Target, a DNA-binding FrmR family transcriptional regulator from Actinomycetota (possibly one domain of it): MHGYTDNKDDHLRRLRRIEGQVRGLARMVENDEYCIDVLTQISAATRALQSVSLNLLDEHLKHCVSQAVAEGGTTADDKIAEASNAIARLVRS

Starting design, an 88-residue minibinder: SKEEQKEARDALRDYAKESAKALRKAVKAGKVNKQDLLDILIELVKFAKKYKEYRNDYPPTEEDREFNEDIRDIVQDQLDEVLKALNS

Predicted structure:
């Protein structure tokens, strides 16, 4: 239940910073800024979102270790498989 | 610098290869429980963070194409080993 929630305010702060980056992107397009400059800022926002994804996954896995020690069973199997797939996607992106 | 970028690539590749080798050895020996698998996934996330930092710190080059494929393959091999151990 408390996978990443203990650091919720930090995650929200990072996401709100990215929200500002996206609003800035919208203003760049509205103001007819050079396309390559817009693409560069899109890349920066993408990298920031990937960092948030990895931080959330890290906290989720640490919580899963605590739960697996306490609970055991096939719940741990499902969580291990889900996390494996998430890691693969993040490395490929 | 080019020298620093090459050293970073070599360090990442070497770490990934050694981690994959150690995992294969442990799985073959039957010495990996579910907590060990979760710990391995935590270490893979730490590695993924370092790898993404490399990609953000250095402009892509032709040399990076082969390197990125190697990293993706080695990580996927480790994830396949985790799933094999889970099912055994």
């Amino acid at each position: 239940m408390h996978g990443y929630t203990d650091n919720k305010d930090d995650h929200l702060r990072r996401l709100r910073r990215i929200e500002g980056q996206v609003r800035g992107l919208a203003r760049m397009v509205e103001n007819d800024e050079y396309c390559i400059d817009v693409l560069t800022q899109i890349s920066a926002a993408t990298r920031a979102l990937q960092s948030v994804s990895l931080n959330l996954l890290d906290e989720h896995l640490k919580h899963c270790v605590s739960q697996a020690v306490a609970e055991g069973g096939t719940t741990a199997d499902d969580k291990i498989a889900e996390a494996s797939n998430a890691i693969a996607r993040l490395v490929r992106s | 610098s080019k020298e620093e970028q090459k050293e970073a690539r070599d360090a990442l590749r070497d770490y990934a290869k050694e981690s994959a080798k150690a995992l294969r050895k442990a799985v073959k020996a039957g010495k990996v429980n579910k907590q060990d698998l979760l710990d391995i996934l935590i270490e893979l996330v730490k590695f993924a963070k370092k790898y993404k930092e490399y990609r953000n710190d250095y402009p892509p080059t032709e040399e990076d194409r082969e390197f990125n494929e190697d990293i993706r393959d080695i990580v996927q091999d480790q994830l396949d080993e985790v799933l094999k151990a889970l099912n055994s």

The site covers helical stretches of the target from R47 to V69 and from D77 to R92, plus S93 in a loop. The binder faces it with helices 2 and 3. All structures and binding effects here are inferred by computation, not measured.

## Round 1: D39->A + Y51->F

D39->A + Y51->F presumably leaves binding on par with the starting design. In helix 2, D39 only grazes target V65, and alanine makes no steady contact. F51 rests on target V91 as the tyrosine did, suggesting the hydroxyl is dispensable. Elsewhere, the binder's K52 stops packing on target V91, and its R72 no longer sits close to the like charge of target R92. Neither swap is kept.

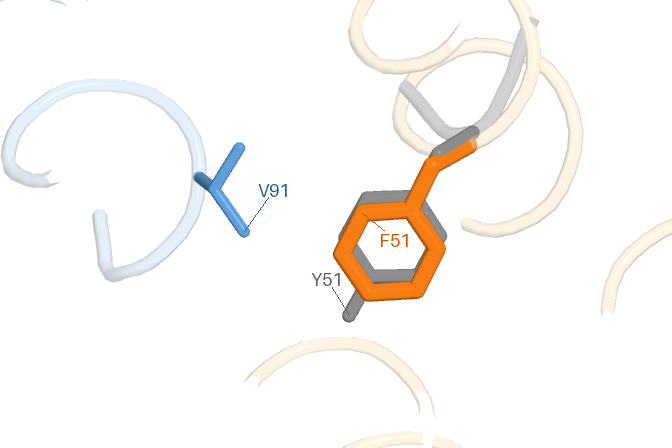
Y51->F beside target V91, with the old side chain gray, the new one orange and target residues blue. Dashes in these pictures mark polar contacts in a single prediction; only those that persist from model to model count as bonds in the text.

## Round 2: K25->E

For predicted binding, K25->E is neither a gain nor a loss. Neither side chain at this helix 1 position touches the target steadily, which may be why reversing the charge is tolerated. The starting design stays.

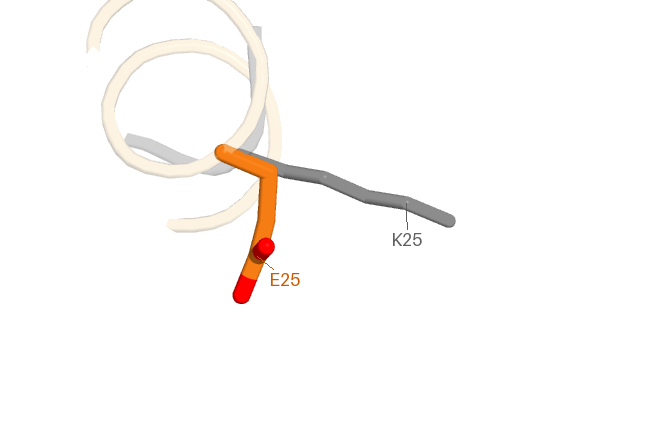
K25->E, with no target residue near enough to draw.

## Round 3: A20->K + R72->E

In the A20->K + R72->E variant, computed recognition of the target improves over the starting design. Position 20, in helix 1, has no steady contact before or after. R72, in helix 3, puts a positive charge against target R92, whereas E72 forms a salt bridge with it and also packs on target V91. The binder's L83 picks up target S84.

Turning repulsion into attraction is a plausible explanation, but neither swap is tested alone. Both are carried forward.

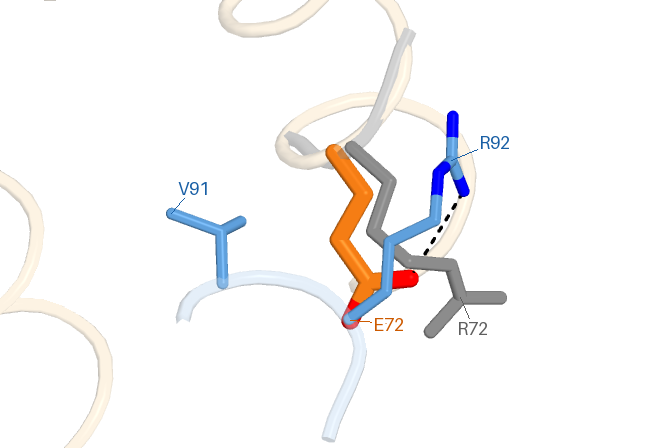
R72->E with target V91 and R92.

## Round 4: I42->Q

I42->Q is expected to bind about as well as the best design so far. I42, in helix 2, lies against target L61 and K62. Glutamine keeps only L61, while the binder's L41 gains target S84. The position seems to have room for a polar end group, but I42 stays.

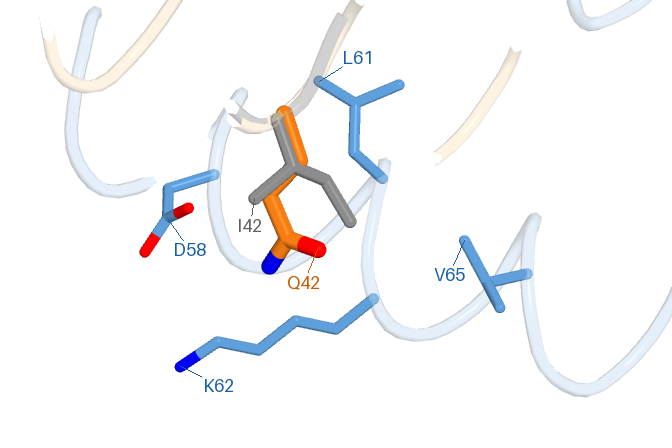
I42->Q with target D58, L61, K62 and V65.

## Round 5: A48->F

In predicted binding, A48->F is a step backward from the best design so far. The small helix 2 alanine hardly reaches target L54 and V91. Phenylalanine packs on target L90 and V91, but the binder's Y51 loses V91, and its K52 loses hydrogen bonds to the backbone of target L90 and V91. The ring probably makes its contacts by displacing its neighbors, and it is dropped.

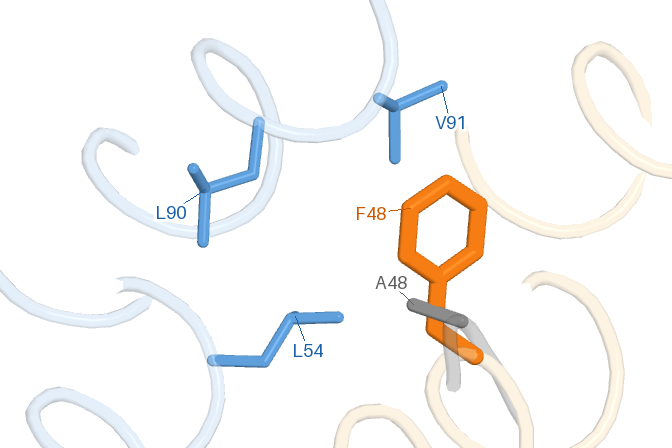
A48->F with target L54, L90 and V91.

## Round 6: R55->S

With R55->S, modelled recognition roughly equals that of the best design so far. R55, in helix 2, hydrogen-bonds to the backbone of target S93. Serine has no steady contact, and the binder's E72 slips off target V91. A bond to the target's flexible end may be worth little. The swap is not kept.

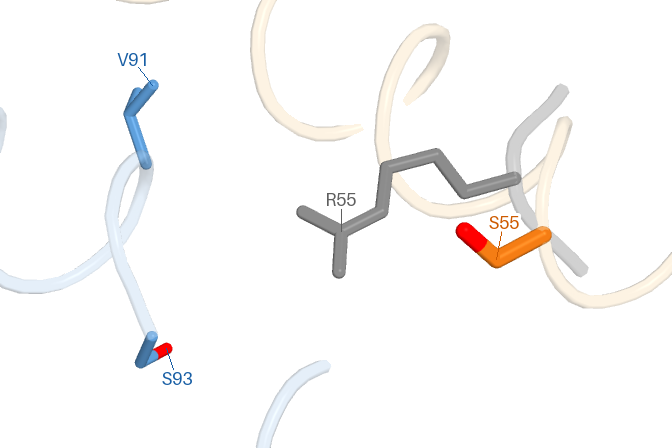
R55->S with target V91 and S93.

## Round 7: D39->F

D39->F presumably binds on par with the best design so far. The ring packs on target V65, which the aspartate only brushes. With alanine also tolerated in round 1, position 39 looks peripheral, and D39 stays.

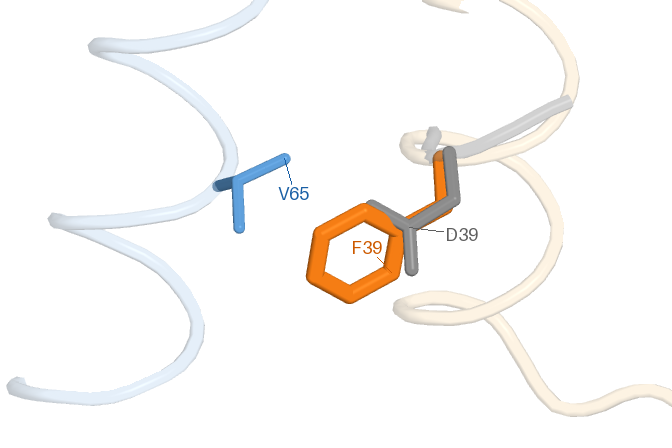
D39->F with target V65.

## Round 8: D73->L

D73->L is neither a clear gain nor a clear loss in computed binding. D73, in helix 3, has a salt bridge with target R92, while leucine finds no steady partner. The binder's L44 gains target I87, and its E72 loses target V91. E72 still pairs with target R92, which may make another acid redundant. D73 stays.

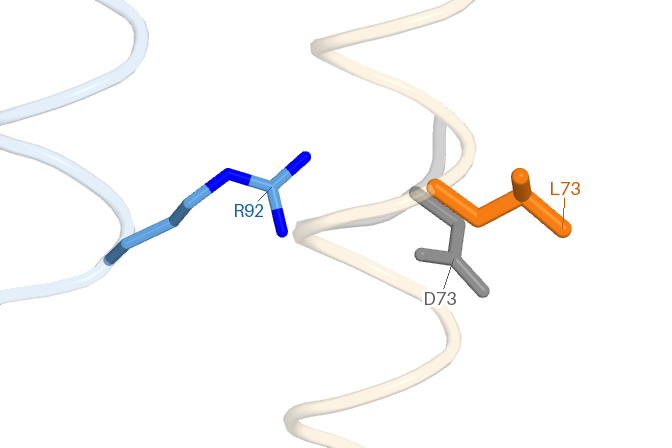
D73->L with target R92.

## Round 9: Q76->F

In the Q76->F variant, predicted recognition is far poorer than in the best design so far. Q76, in helix 3, only lightly touches target A88 and R92, yet with phenylalanine the binder has no reliable placement. Those light contacts don't explain the loss, though a rigid ring may simply not fit between the helices. The swap is dropped.

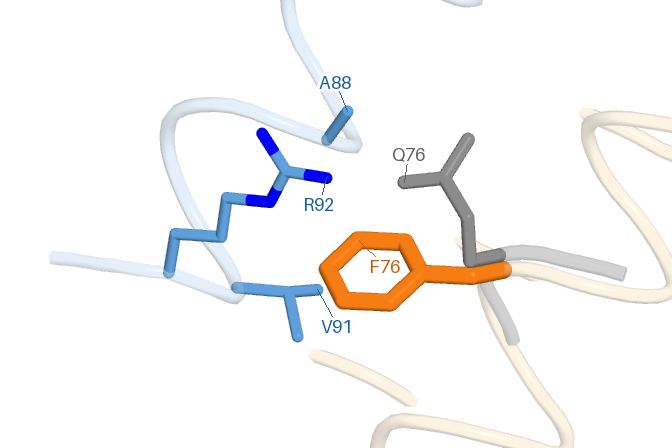
Q76->F with target A88, V91 and R92.

## Round 10: L41->A

L41->A presumably makes the binder far inferior to the best design so far. From helix 2, L41 packs on target L61, I80 and I87, spanning both stretches of the site. The alanine variant yields no trustworthy complex, probably because shortening the side chain hollows out the hydrophobic center of the interface. L41 stays.

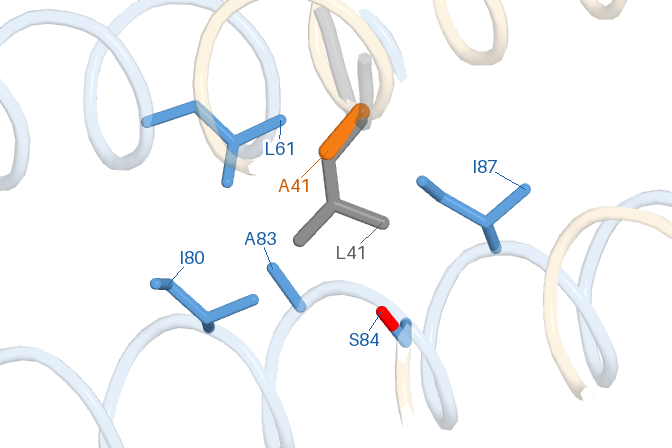
L41->A with target L61, I80, A83, S84 and I87.

## Round 11: L41->I + L79->Q

For predicted binding, L41->I + L79->Q is a large step backward. L41 sits in the patch just described, and L79, in helix 3, covers target S84, I87 and A88. The variant settles into no convincing arrangement. Isoleucine branches closer to the backbone than leucine, and glutamine brings a polar group to a largely nonpolar surface. Either or both could be responsible, and neither is kept.

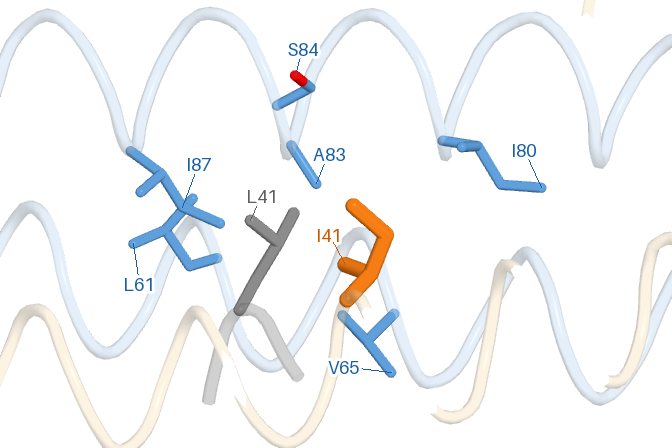
L41->I with target L61, V65, I80, A83, S84 and I87.

## Round 12: V45->E

With V45->E, recognition is predicted to fall far below that of the best design so far. V45, in helix 2, nestles against target L57, D58, L61 and I87, and the glutamate variant cannot be placed with confidence. It would likely bury a negative charge among hydrophobic side chains, next to the target's acidic D58. V45 stays.

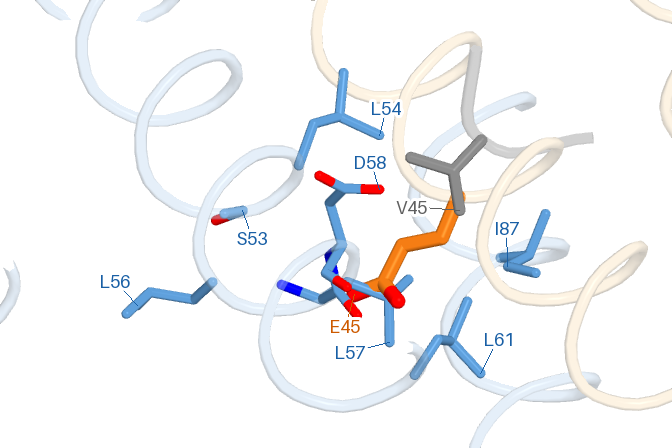
V45->E laid onto the earlier design's pose, with target S53, L54, L56, L57, D58, L61 and I87.

## Round 13: L41->R + V45->I

L41->R + V45->I is expected to bind far worse than the best design so far. Both original residues pack on target L61 and I87, and changing them leaves no dependable binding mode. A long, charged arginine seems ill suited to this greasy patch, but the isoleucine's effect cannot be separated out. Both are dropped.

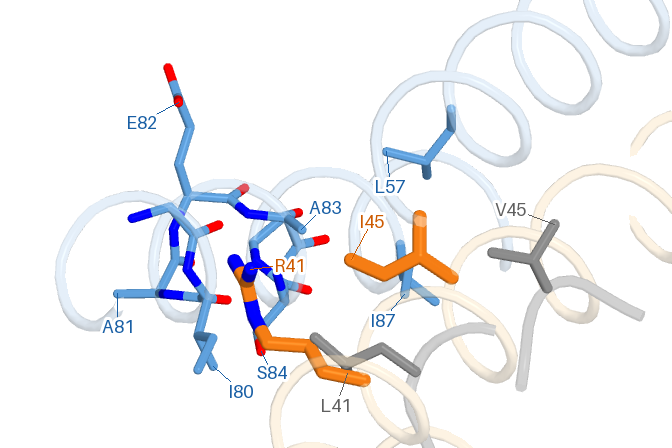
L41->R + V45->I laid onto the earlier design's pose, with target residues including L57, I80, A83, S84 and I87.

## Round 14: A48->I

In computed binding, A48->I is an improvement over the best design so far. Isoleucine packs on target L54 and V91, which alanine scarcely reaches, without the neighboring losses seen in round 5. The gap apparently suits a medium aliphatic side chain better than a methyl group or an aromatic ring. I48 is carried forward.

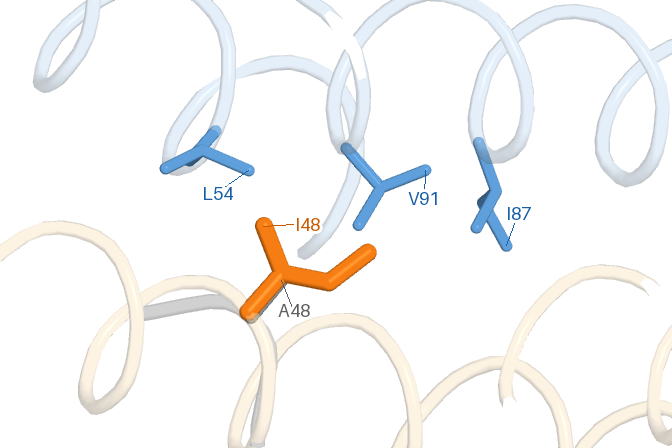
A48->I with target L54, I87 and V91.

## Round 15: R24->K

In the R24->K variant, predicted recognition improves over the best design so far. Neither residue at this helix 1 position contacts the target steadily, and the charge is unchanged. Over in helix 2, L38 trades target C64 and I80 for L61 and S66. The contacts offer no direct explanation for the gain, but K24 is carried forward.

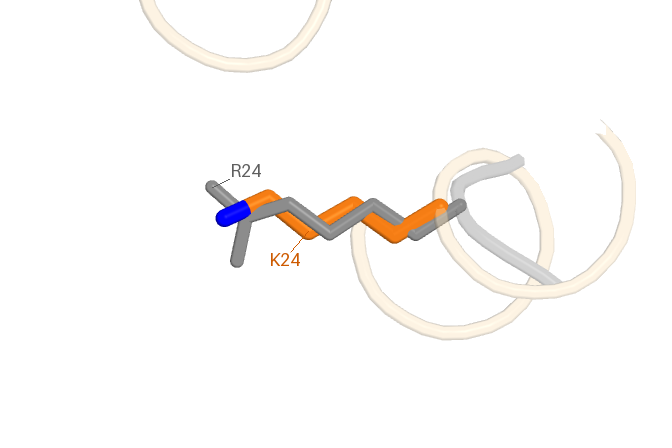
R24->K, with no target residue within drawing range.

## Round 16: K52->F

K52->F presumably makes the binder inferior to the best design so far. K52, in helix 2, packs on target V91 and hydrogen-bonds to the backbone of target L90, V91 and S93. Phenylalanine instead packs on target Q50, L54 and L90.

Elsewhere, the binder's L38 reverts to its earlier partners, its V45 loses target D58, and its K34 gains a hydrogen bond to the backbone of target G73. The new packing probably cannot replace the lysine's hold on backbone carbonyls, so K52 stays.

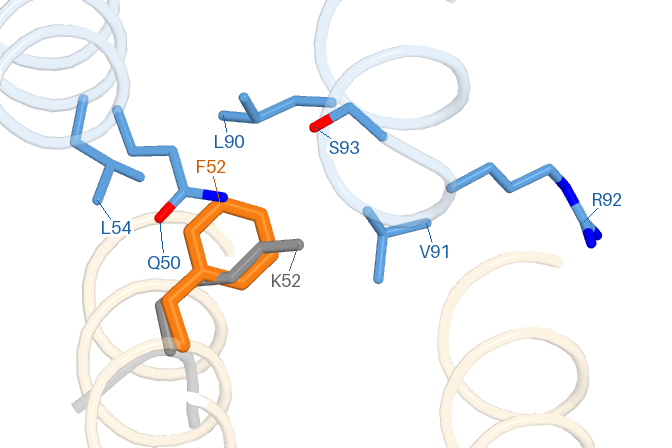
K52->F with target Q50, L54, L90, V91, R92 and S93.

## The final design

The best design overall comes from round 15 and carries A20->K + R24->K + A48->I + R72->E. It is predicted to bind far better than the start, with a confidently modelled interface.

Final sequence: SKEEQKEARDALRDYAKESKKALKKAVKAGKVNKQDLLDILIELVKFIKKYKEYRNDYPPTEEDREFNEDIEDIVQDQLDEVLKALNS

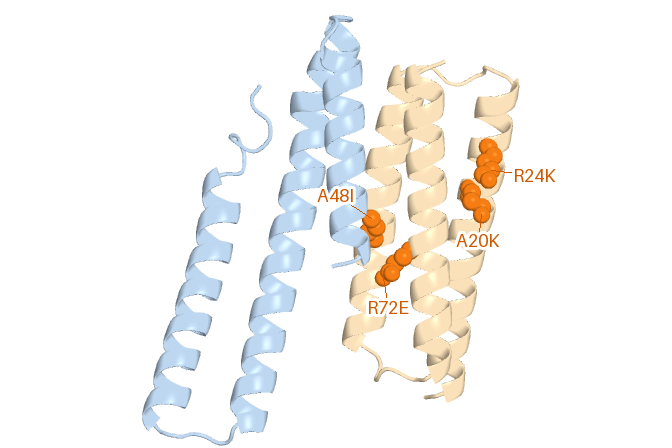
The final complex, target pale blue and binder pale orange, with side chains that differ from the start as orange spheres.

## What this target wants

The predictions favor a closely fitted aliphatic core, with binder L41 and V45 against target L57, L61, I80 and I87, and binder I48 against target L54 and V91. Binder L79 adjoins this core, though it was never changed alone.

Near the target's C-terminus, they favor binder K52 for backbone hydrogen bonds, and probably an acid at binder position 72 facing target R92. Binder positions 25, 39, 42, 51, 55 and 73 tolerate the swaps tried.

They argue against shrinking binder L41, putting charge into the core, or placing phenylalanine at binder positions 48, 52 or 76.